A tryptophan on one of the target's helices anchors this site, with several binder side chains gathered around it and arginines on either flank. The target is a Georgenia protein of the polyketide cyclase / dehydrase and lipid transport family, and the binder is a nanobody.

Target: MASRTLDLPQEWAYAVVTAVRHHGRWIPLTRVDAPARALRAGDDVVGRSALVLVDRMRVTHADPPRELRLVKTGPLLLGEVVITVRPDGPSRAVVDWAEEGVHLRGPLPRRFTAALLRPSLEAMTALALWRIDRSVRRERRRRS

Starting nanobody: EVQLVESGGGLVQAGGSLRLSCVASGITPNDIYAAWYRQPPGNERDWVATILFDETEYADSVKGRFTVSRDNAKNTLYLQMNSLEPEDTATYYCWDQLDDIWGQGTLVTVSS

In silico complex, binder last:
């Protein structure tokens, strides 16, 4: 799990973090196909990482501005993505981004492949949140 | 690639209204993180409004008078300006935060 406080109201923090089509700007070697609108339960999201790795997801729960949940449906990665956004006063929000139980489909034990993936997933989500925070700070400075 | 073109500027009397358009090419309309800025004559660029999905935010000086919106089918961002004042006179720019690109600008002049 990665966690970060953004200098945005809850509603804006949720909108920015869940604009998943733009995650390719924050996560290296990543492109995301998703509806060009706010996500709703039943929406499909497809990530393509490390050139050809395909990560299919479906939105299972969308409760803006508080929570977005997706399940990974394969072909290789299975598990859940949970993004939560909590207010920290009127102008700030805490974003938690968890890749829960994410593991490889196949013959190897789930707990082993999950442990293997966890450091990489935590690093990527932390990097994404850091880049988002940096982008928000840069835009705020531009406002003068 | 990605290009932004503003239009709709012109001369308007104080108290009047004007609607600016920003047409985007190569940008997906509904998830554009976009803003309107303005540059009054002889001054620096000031932030006016920002939009992402259904979320909008406005500078205090325009709040309640200006409305930012989008038409996803036309790939177009709008700025509806009501109750215009002479201090609103500026060149108005559309800006895409994610690609960090600006349009050419459209001049709005508000006369007394």
């Amino acid at each position: 799990m990665a966690s970060r406080t953004l200098d945005l109201p809850q509603e804006w923090a949720y909108a920015v973090v869940t604009a998943v089509r733009h995650h390719g700007r924050w996560i290296p070697l990543t492109r995301v196909d998703a509806p060009a609108r706010a996500l709703r339960a039943g929406d499909d999201v497809v990530g393509r990482s490390a050139l050809v790795l395909v990560d299919r997801m479906r939105v299972t729960h969308a409760d803006p501005p508080r929570e977005l949940r997706l399940v990974k449906t394969g072909p290789l990665l299975l598990g859940e993505v949970v993004i939560t956004v909590r207010p920290d006063g009127p102008s700030r929000a805490v974003v938690d981004w968890a890749e829960e139980g994410v593991h490889l489909r196949g013959p190897l034990p789930r707990r082993f492949t999950a442990a293997l993936l966890r450091p990489s997933l935590e690093a990527m989500t932390a990097l994404a949140l850091w880049r988002i925070d940096r982008s928000v700070r840069r835009e705020r400075r531009r406002r003068s | 690639e990605v290009q932004l073109v503003e239009s709709g500027g012109g001369l308007v009397q104080a108290g009047g209204s004007l609607r600016l358009s920003c047409v985007a090419s190569g940008i997906t309309p509904n998830d554009i993180y976009a803003a309107w800025y303005r540059q009054p004559p002889g001054n620096e660029r000031d932030w006016v409004a920002t939009i992402l999905f259904d979320e909008t935010e406005y500078a205090d000086s325009v709040k309640g008078r200006f409305t930012v919106s989008r038409d996803n089918a036309k790939n177009t961002l709008y700025l509806q300006m009501n109750s215009l004042e002479p201090e609103d006179t500026a060149t108005y720019y559309c800006w895409d935060q994610l690609d960090d690109i600006w349009g050419q600008g459209t001049l709005v002049t508000v006369s007394s």

Numbering runs sequentially along each chain, with no antibody scheme. Nothing here is measured: the structures are computed, and each effect on binding reflects a prediction model's assessment of the interface.

The first candidate swaps the binder's Asn30 to Ala and Asp31 to Asn in CDR1, and is predicted to impair binding severely. Asn30 ordinarily hydrogen-bonds to the backbone of target Ala36, while Asp31 forms a salt bridge with target Arg21. The variant cannot be placed reliably, plausibly because it lacks the groups that make both links.

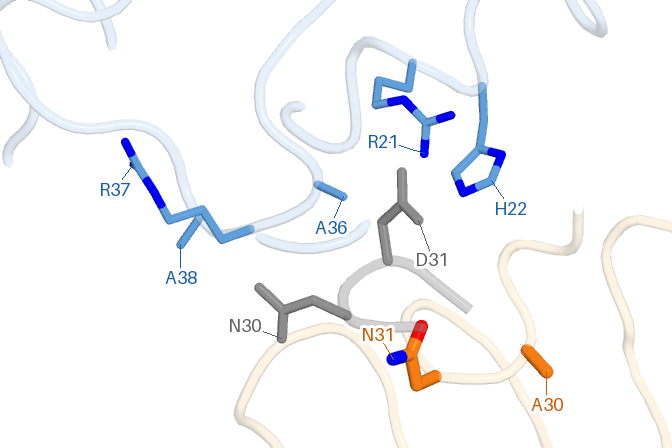
Asn30 to Ala and Asp31 to Asn, overlaid on the starting pose near target Arg21, His22 and Ala36, with old side chains gray, new ones orange and target residues blue. Throughout, dashed lines are the polar contacts of just the one model drawn; the text follows the consensus of the predictions, so the two can differ.

With Asp31 to Tyr and Thr56 to Trp, the predicted effect is strongly negative. The nanobody docks differently, and neither ring finds a lasting partner. Thr56 only grazes target Trp12 to begin with, so the lost salt bridge is the more obvious suspect, though added bulk could matter too.

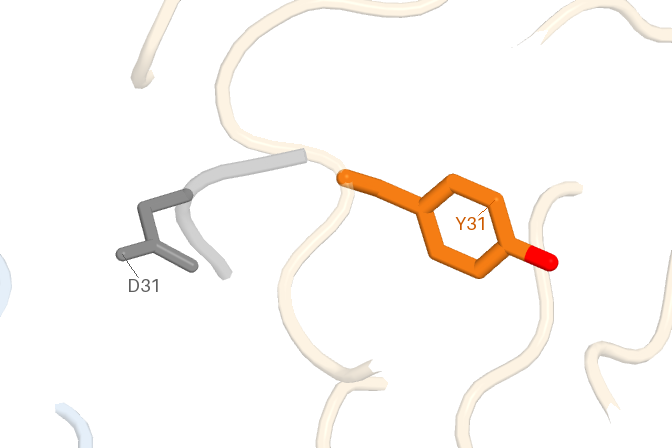
Asp31 to Tyr, with the old binder overlaid on the variant's pose and no target residue near enough to draw.

Combining Phe53 to Ile, Glu57 to Leu and Asp100 to Asn is predicted to be very harmful. On the target, Phe53 covers Ala15, Ala19, Arg37 and Ala38, Glu57 pairs with Arg140 and Arg143, and Asp100 pairs with Arg142. With all three replaced, no convincing complex forms, and the blame cannot be divided.

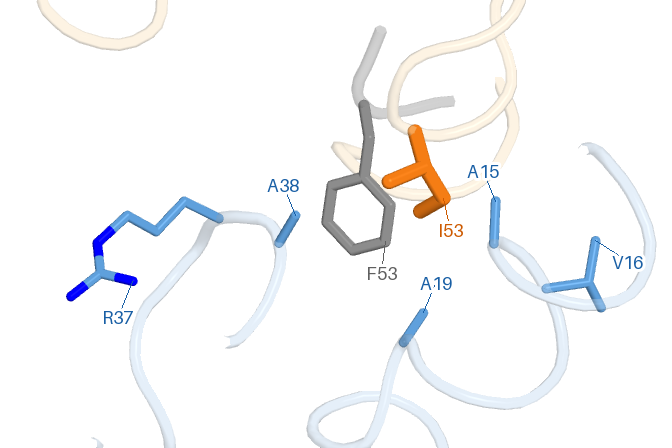
Phe53 to Ile, overlaid on the starting pose beside target Ala15, Ala19, Arg37 and Ala38.

Swapping Glu55 to Leu and Glu57 to Gln in CDR2 is predicted to improve binding. Leu55 lies against target Glu11 and Trp12 just as the glutamate does, probably sparing a repulsion between acids. Gln57 trades its predecessor's salt bridges for a hydrogen bond to target Arg143, and the binder's Tyr33 slips off Trp12. Either swap could drive the gain, and both enter the best design so far.

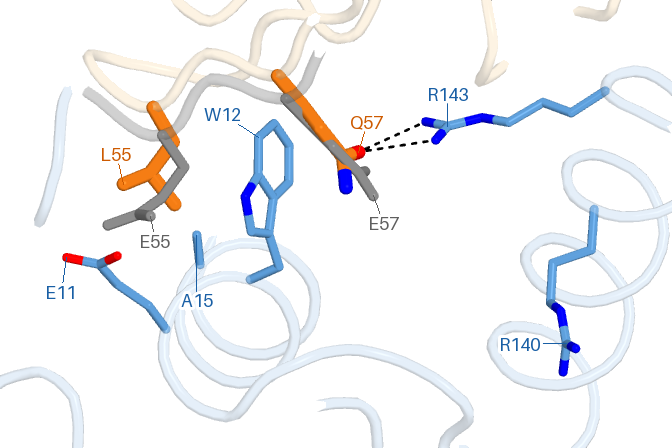
Glu55 to Leu and Glu57 to Gln, with target Glu11, Trp12, Arg140 and Arg143.

In CDR3, Gln97 to Phe and Leu98 to Tyr have a positive predicted effect. Position 97 gives up hydrogen bonds to target Ser135 and Arg138, and its new ring nestles among Trp26, Ser135, Val136 and Glu139, suggesting that this patch rewards nonpolar burial. Tyr98 keeps the leucine's target neighbors, His22, Arg25 and Trp26, and the binder's Tyr33 returns to Trp12. The pair is carried forward.

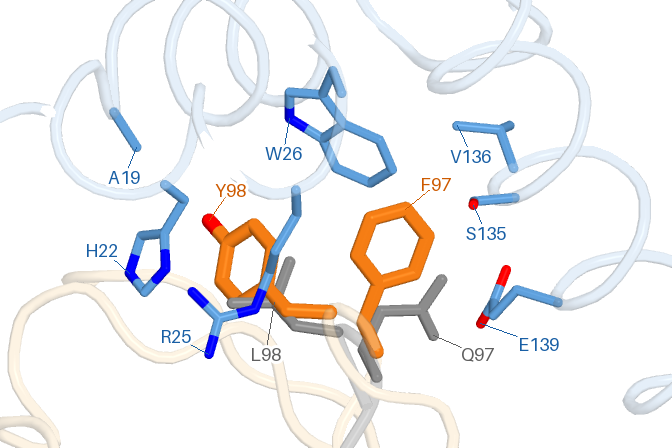
Gln97 to Phe and Leu98 to Tyr, with target His22, Arg25, Trp26, Ser135, Val136 and Glu139.

Ile27 to Tyr with Asp99 to Glu is predicted to leave binding about the same. The contact from Ile27 to target His22 disappears, as does the salt bridge from Asp99 to target Arg25, so both look dispensable. Neither swap is kept.

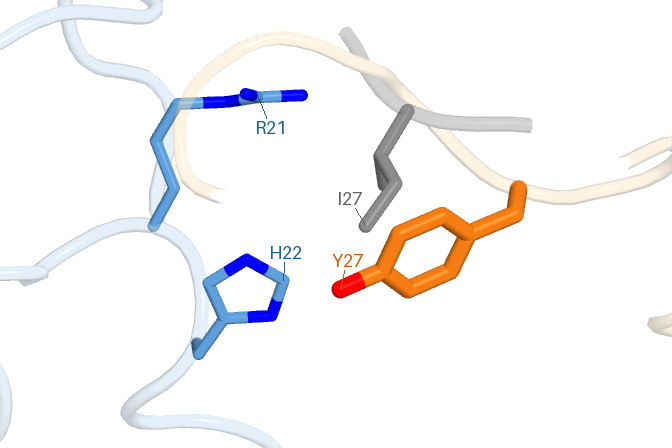
Ile27 to Tyr, near target Arg21 and His22.

Changing Ile27 to Asn and Thr28 to Glu is predicted to be harmless, without any real gain. Position 27 again lets go of target His22, and position 28 loses its faint touch on target Arg21 and Ala36. This stretch of CDR1 seems peripheral, and the best design so far stands.

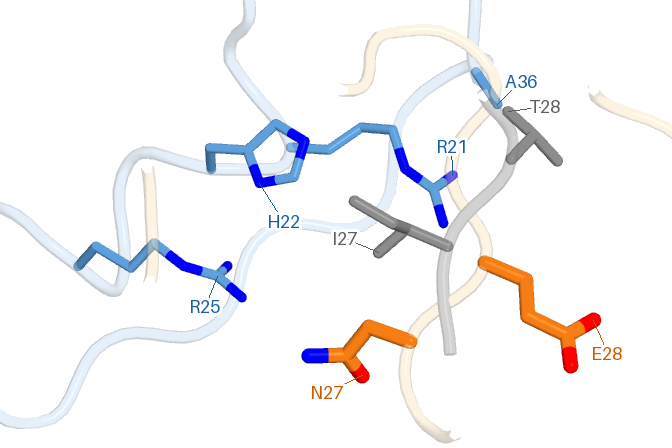
Ile27 to Asn and Thr28 to Glu, near target Arg21, His22, Arg25 and Ala36.

For Thr56 to Leu, Gln57 to Phe and Trp95 to Gln, the predicted effect is sharply negative. Phenylalanine cannot reproduce Gln57's hydrogen bond to target Arg143, and glutamine lacks the broad face that Trp95 lays on target Glu139. Either loss might explain why no trustworthy pose emerges.

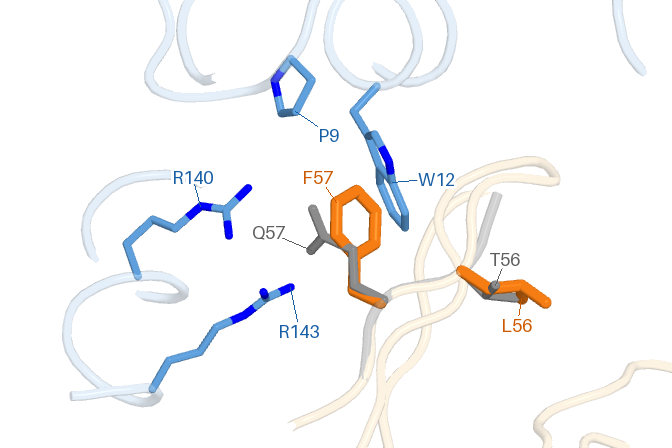
Gln57 to Phe and Thr56 to Leu, overlaid on the earlier pose by target Trp12, Arg140 and Arg143.

A candidate carrying Thr50 to Ile, Phe53 to Gln and Thr56 to Ile is predicted to impair binding greatly. The nanobody takes another orientation, with Ile50 against target Glu11, Trp12 and Ala15, while Gln53 and Ile56 merely skim the surface. Thr50's hydrogen bond to target Arg143 and Phe53's nonpolar contacts are both gone, and either may help hold the usual pose.

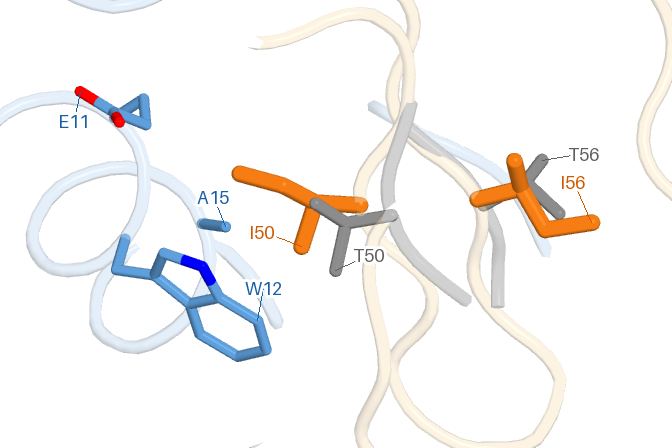
Thr50 to Ile and Thr56 to Ile, with the old binder overlaid on the variant's pose by target Glu11, Trp12 and Ala15.

Ile51 to Thr with Tyr98 to Gly is predicted to be harmful. Position 51 hardly reaches the target either way, so the likelier cause is stripping the ring from target His22, Arg25 and Trp26. The binder's Asp31 also loses its hydrogen bond to His22. New links, including a salt bridge from the binder's Asp96 to Arg25, do not compensate.

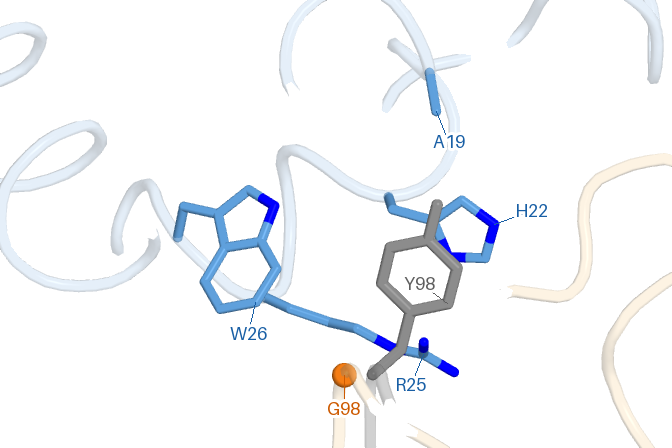
Tyr98 to Gly, with target His22, Arg25 and Trp26.

Swapping Leu55 to Val and Tyr98 to Phe has a large negative predicted effect. Both new residues keep the same target neighbors, Glu11 and Trp12 for one and His22, Arg25 and Trp26 for the other, so the contacts do not explain the drop.

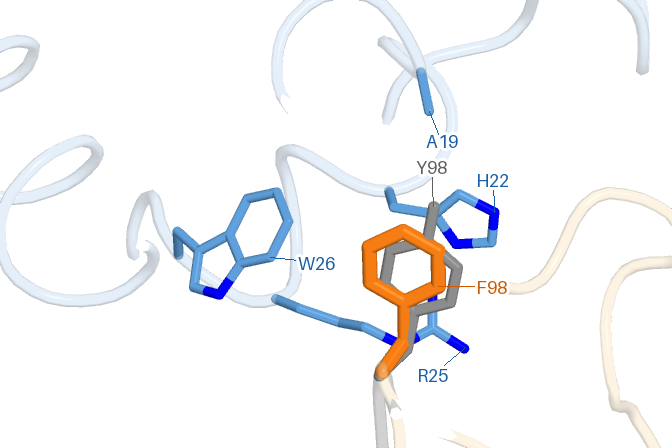
Tyr98 to Phe, with target His22, Arg25 and Trp26.

Together, Asp31 to Met, Leu55 to Arg and Tyr98 to Trp are predicted to impair binding. Arg55 gains a salt bridge to target Glu11, but Met31 abandons target Arg21 and His22, and Trp98 leaves target Arg25 for Val16 and Ala19. The new charge pair apparently cannot offset the other changes.

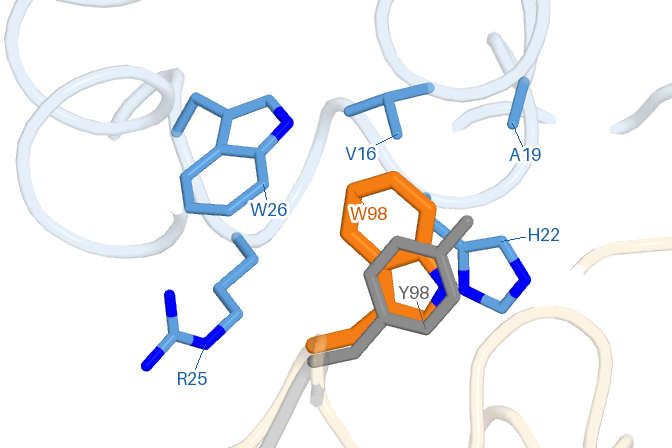
Tyr98 to Trp, with target Val16, Ala19, His22, Arg25 and Trp26.

The candidate with Asp31 to Glu, Leu52 to Met and Asp100 to Tyr is predicted to bind far less well. The pose shifts, although Met52 keeps the leucine's partners. Glu31 only brushes target Arg21, hinting that length matters as well as charge, and Tyr100 rests on target Arg138 without the aspartate's salt bridges to Arg138 and Arg142.

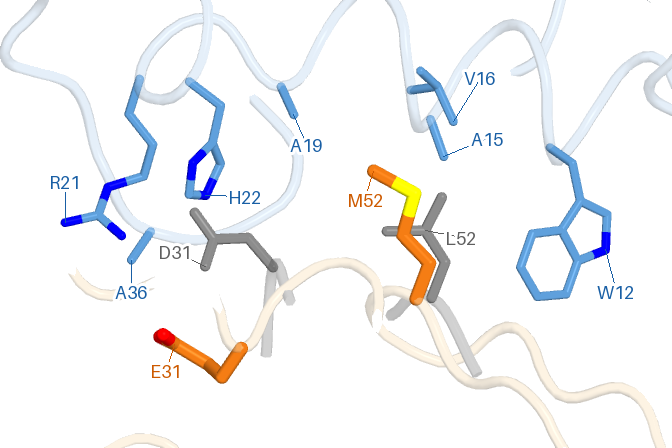
Leu52 to Met and Asp31 to Glu, with target Trp12, Ala15, Val16, Arg21 and His22.

Pairing Thr50 to Ile with Phe97 to Asn is predicted to be severely harmful. Isoleucine has no hydroxyl for target Arg143, and asparagine is probably too small and polar to cover target Trp26 and Val136. With both regions altered, the nanobody finds no dependable placement.

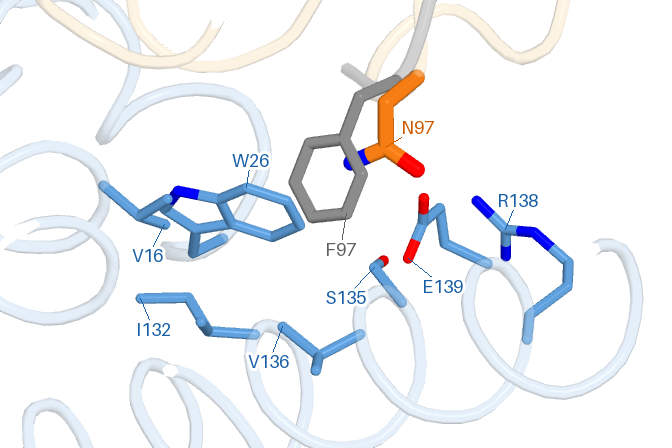
Phe97 to Asn, overlaid on the earlier pose among target Trp26, Ser135, Val136 and Glu139.

Swapping Pro29 to Val, Phe53 to Leu and Asp99 to Gly is predicted to be helpful, and all three are kept. Yet Val29 makes no lasting contact, Leu53 only grazes target Ala15 and Ala38, and Gly99 gives up the salt bridge to target Arg25. The binder's Tyr98 now meets Arg25 through a backbone hydrogen bond instead of packing. Glycine may let CDR3 settle differently, but the contacts offer little explanation and no swap is isolated.

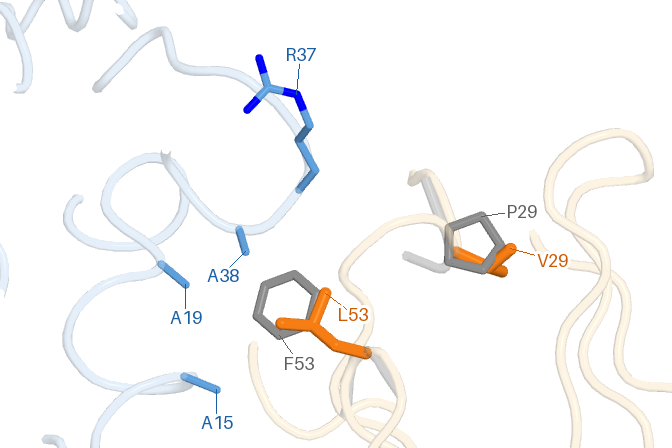
Phe53 to Leu and Pro29 to Val, with target Ala15, Ala19, Arg37 and Ala38.

That candidate is the best overall, with a confidently modelled interface and predicted binding far better than at the start.

Final nanobody: EVQLVESGGGLVQAGGSLRLSCVASGITVNDIYAAWYRQPPGNERDWVATILLDLTQYADSVKGRFTVSRDNAKNTLYLQMNSLEPEDTATYYCWDFYGDIWGQGTLVTVSS

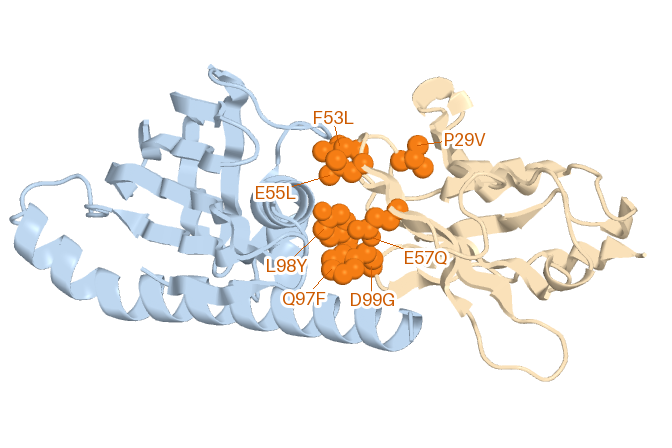
The whole final complex, with the target pale blue, the binder pale orange and side chains that differ from the start as orange spheres.

The predictions favor a binder that covers the target's two tryptophans. Around target Trp12, that means Tyr33, Leu52 and Leu55, with polar Thr50 and Gln57 also hydrogen-bonding to target Arg143. At target Trp26, it means an aromatic pair, Phe97 and Tyr98. On the flanks, short acids suit the target's arginines, Asp31 for Arg21 and Asp100 for Arg138 and Arg142, while the binder's Tyr37, Trp47, Trp95 and Trp102 lie along the helix bearing Arg142 and Arg143.

Binder positions 27 to 29 and 99 look tolerant, and 53 need not be aromatic. The predictions argue against replacing Asp31, Thr50, Tyr98 or Asp100, or putting larger nonpolar residues at 56 or greasy ones at 57, though each warning rests on swaps made in combination.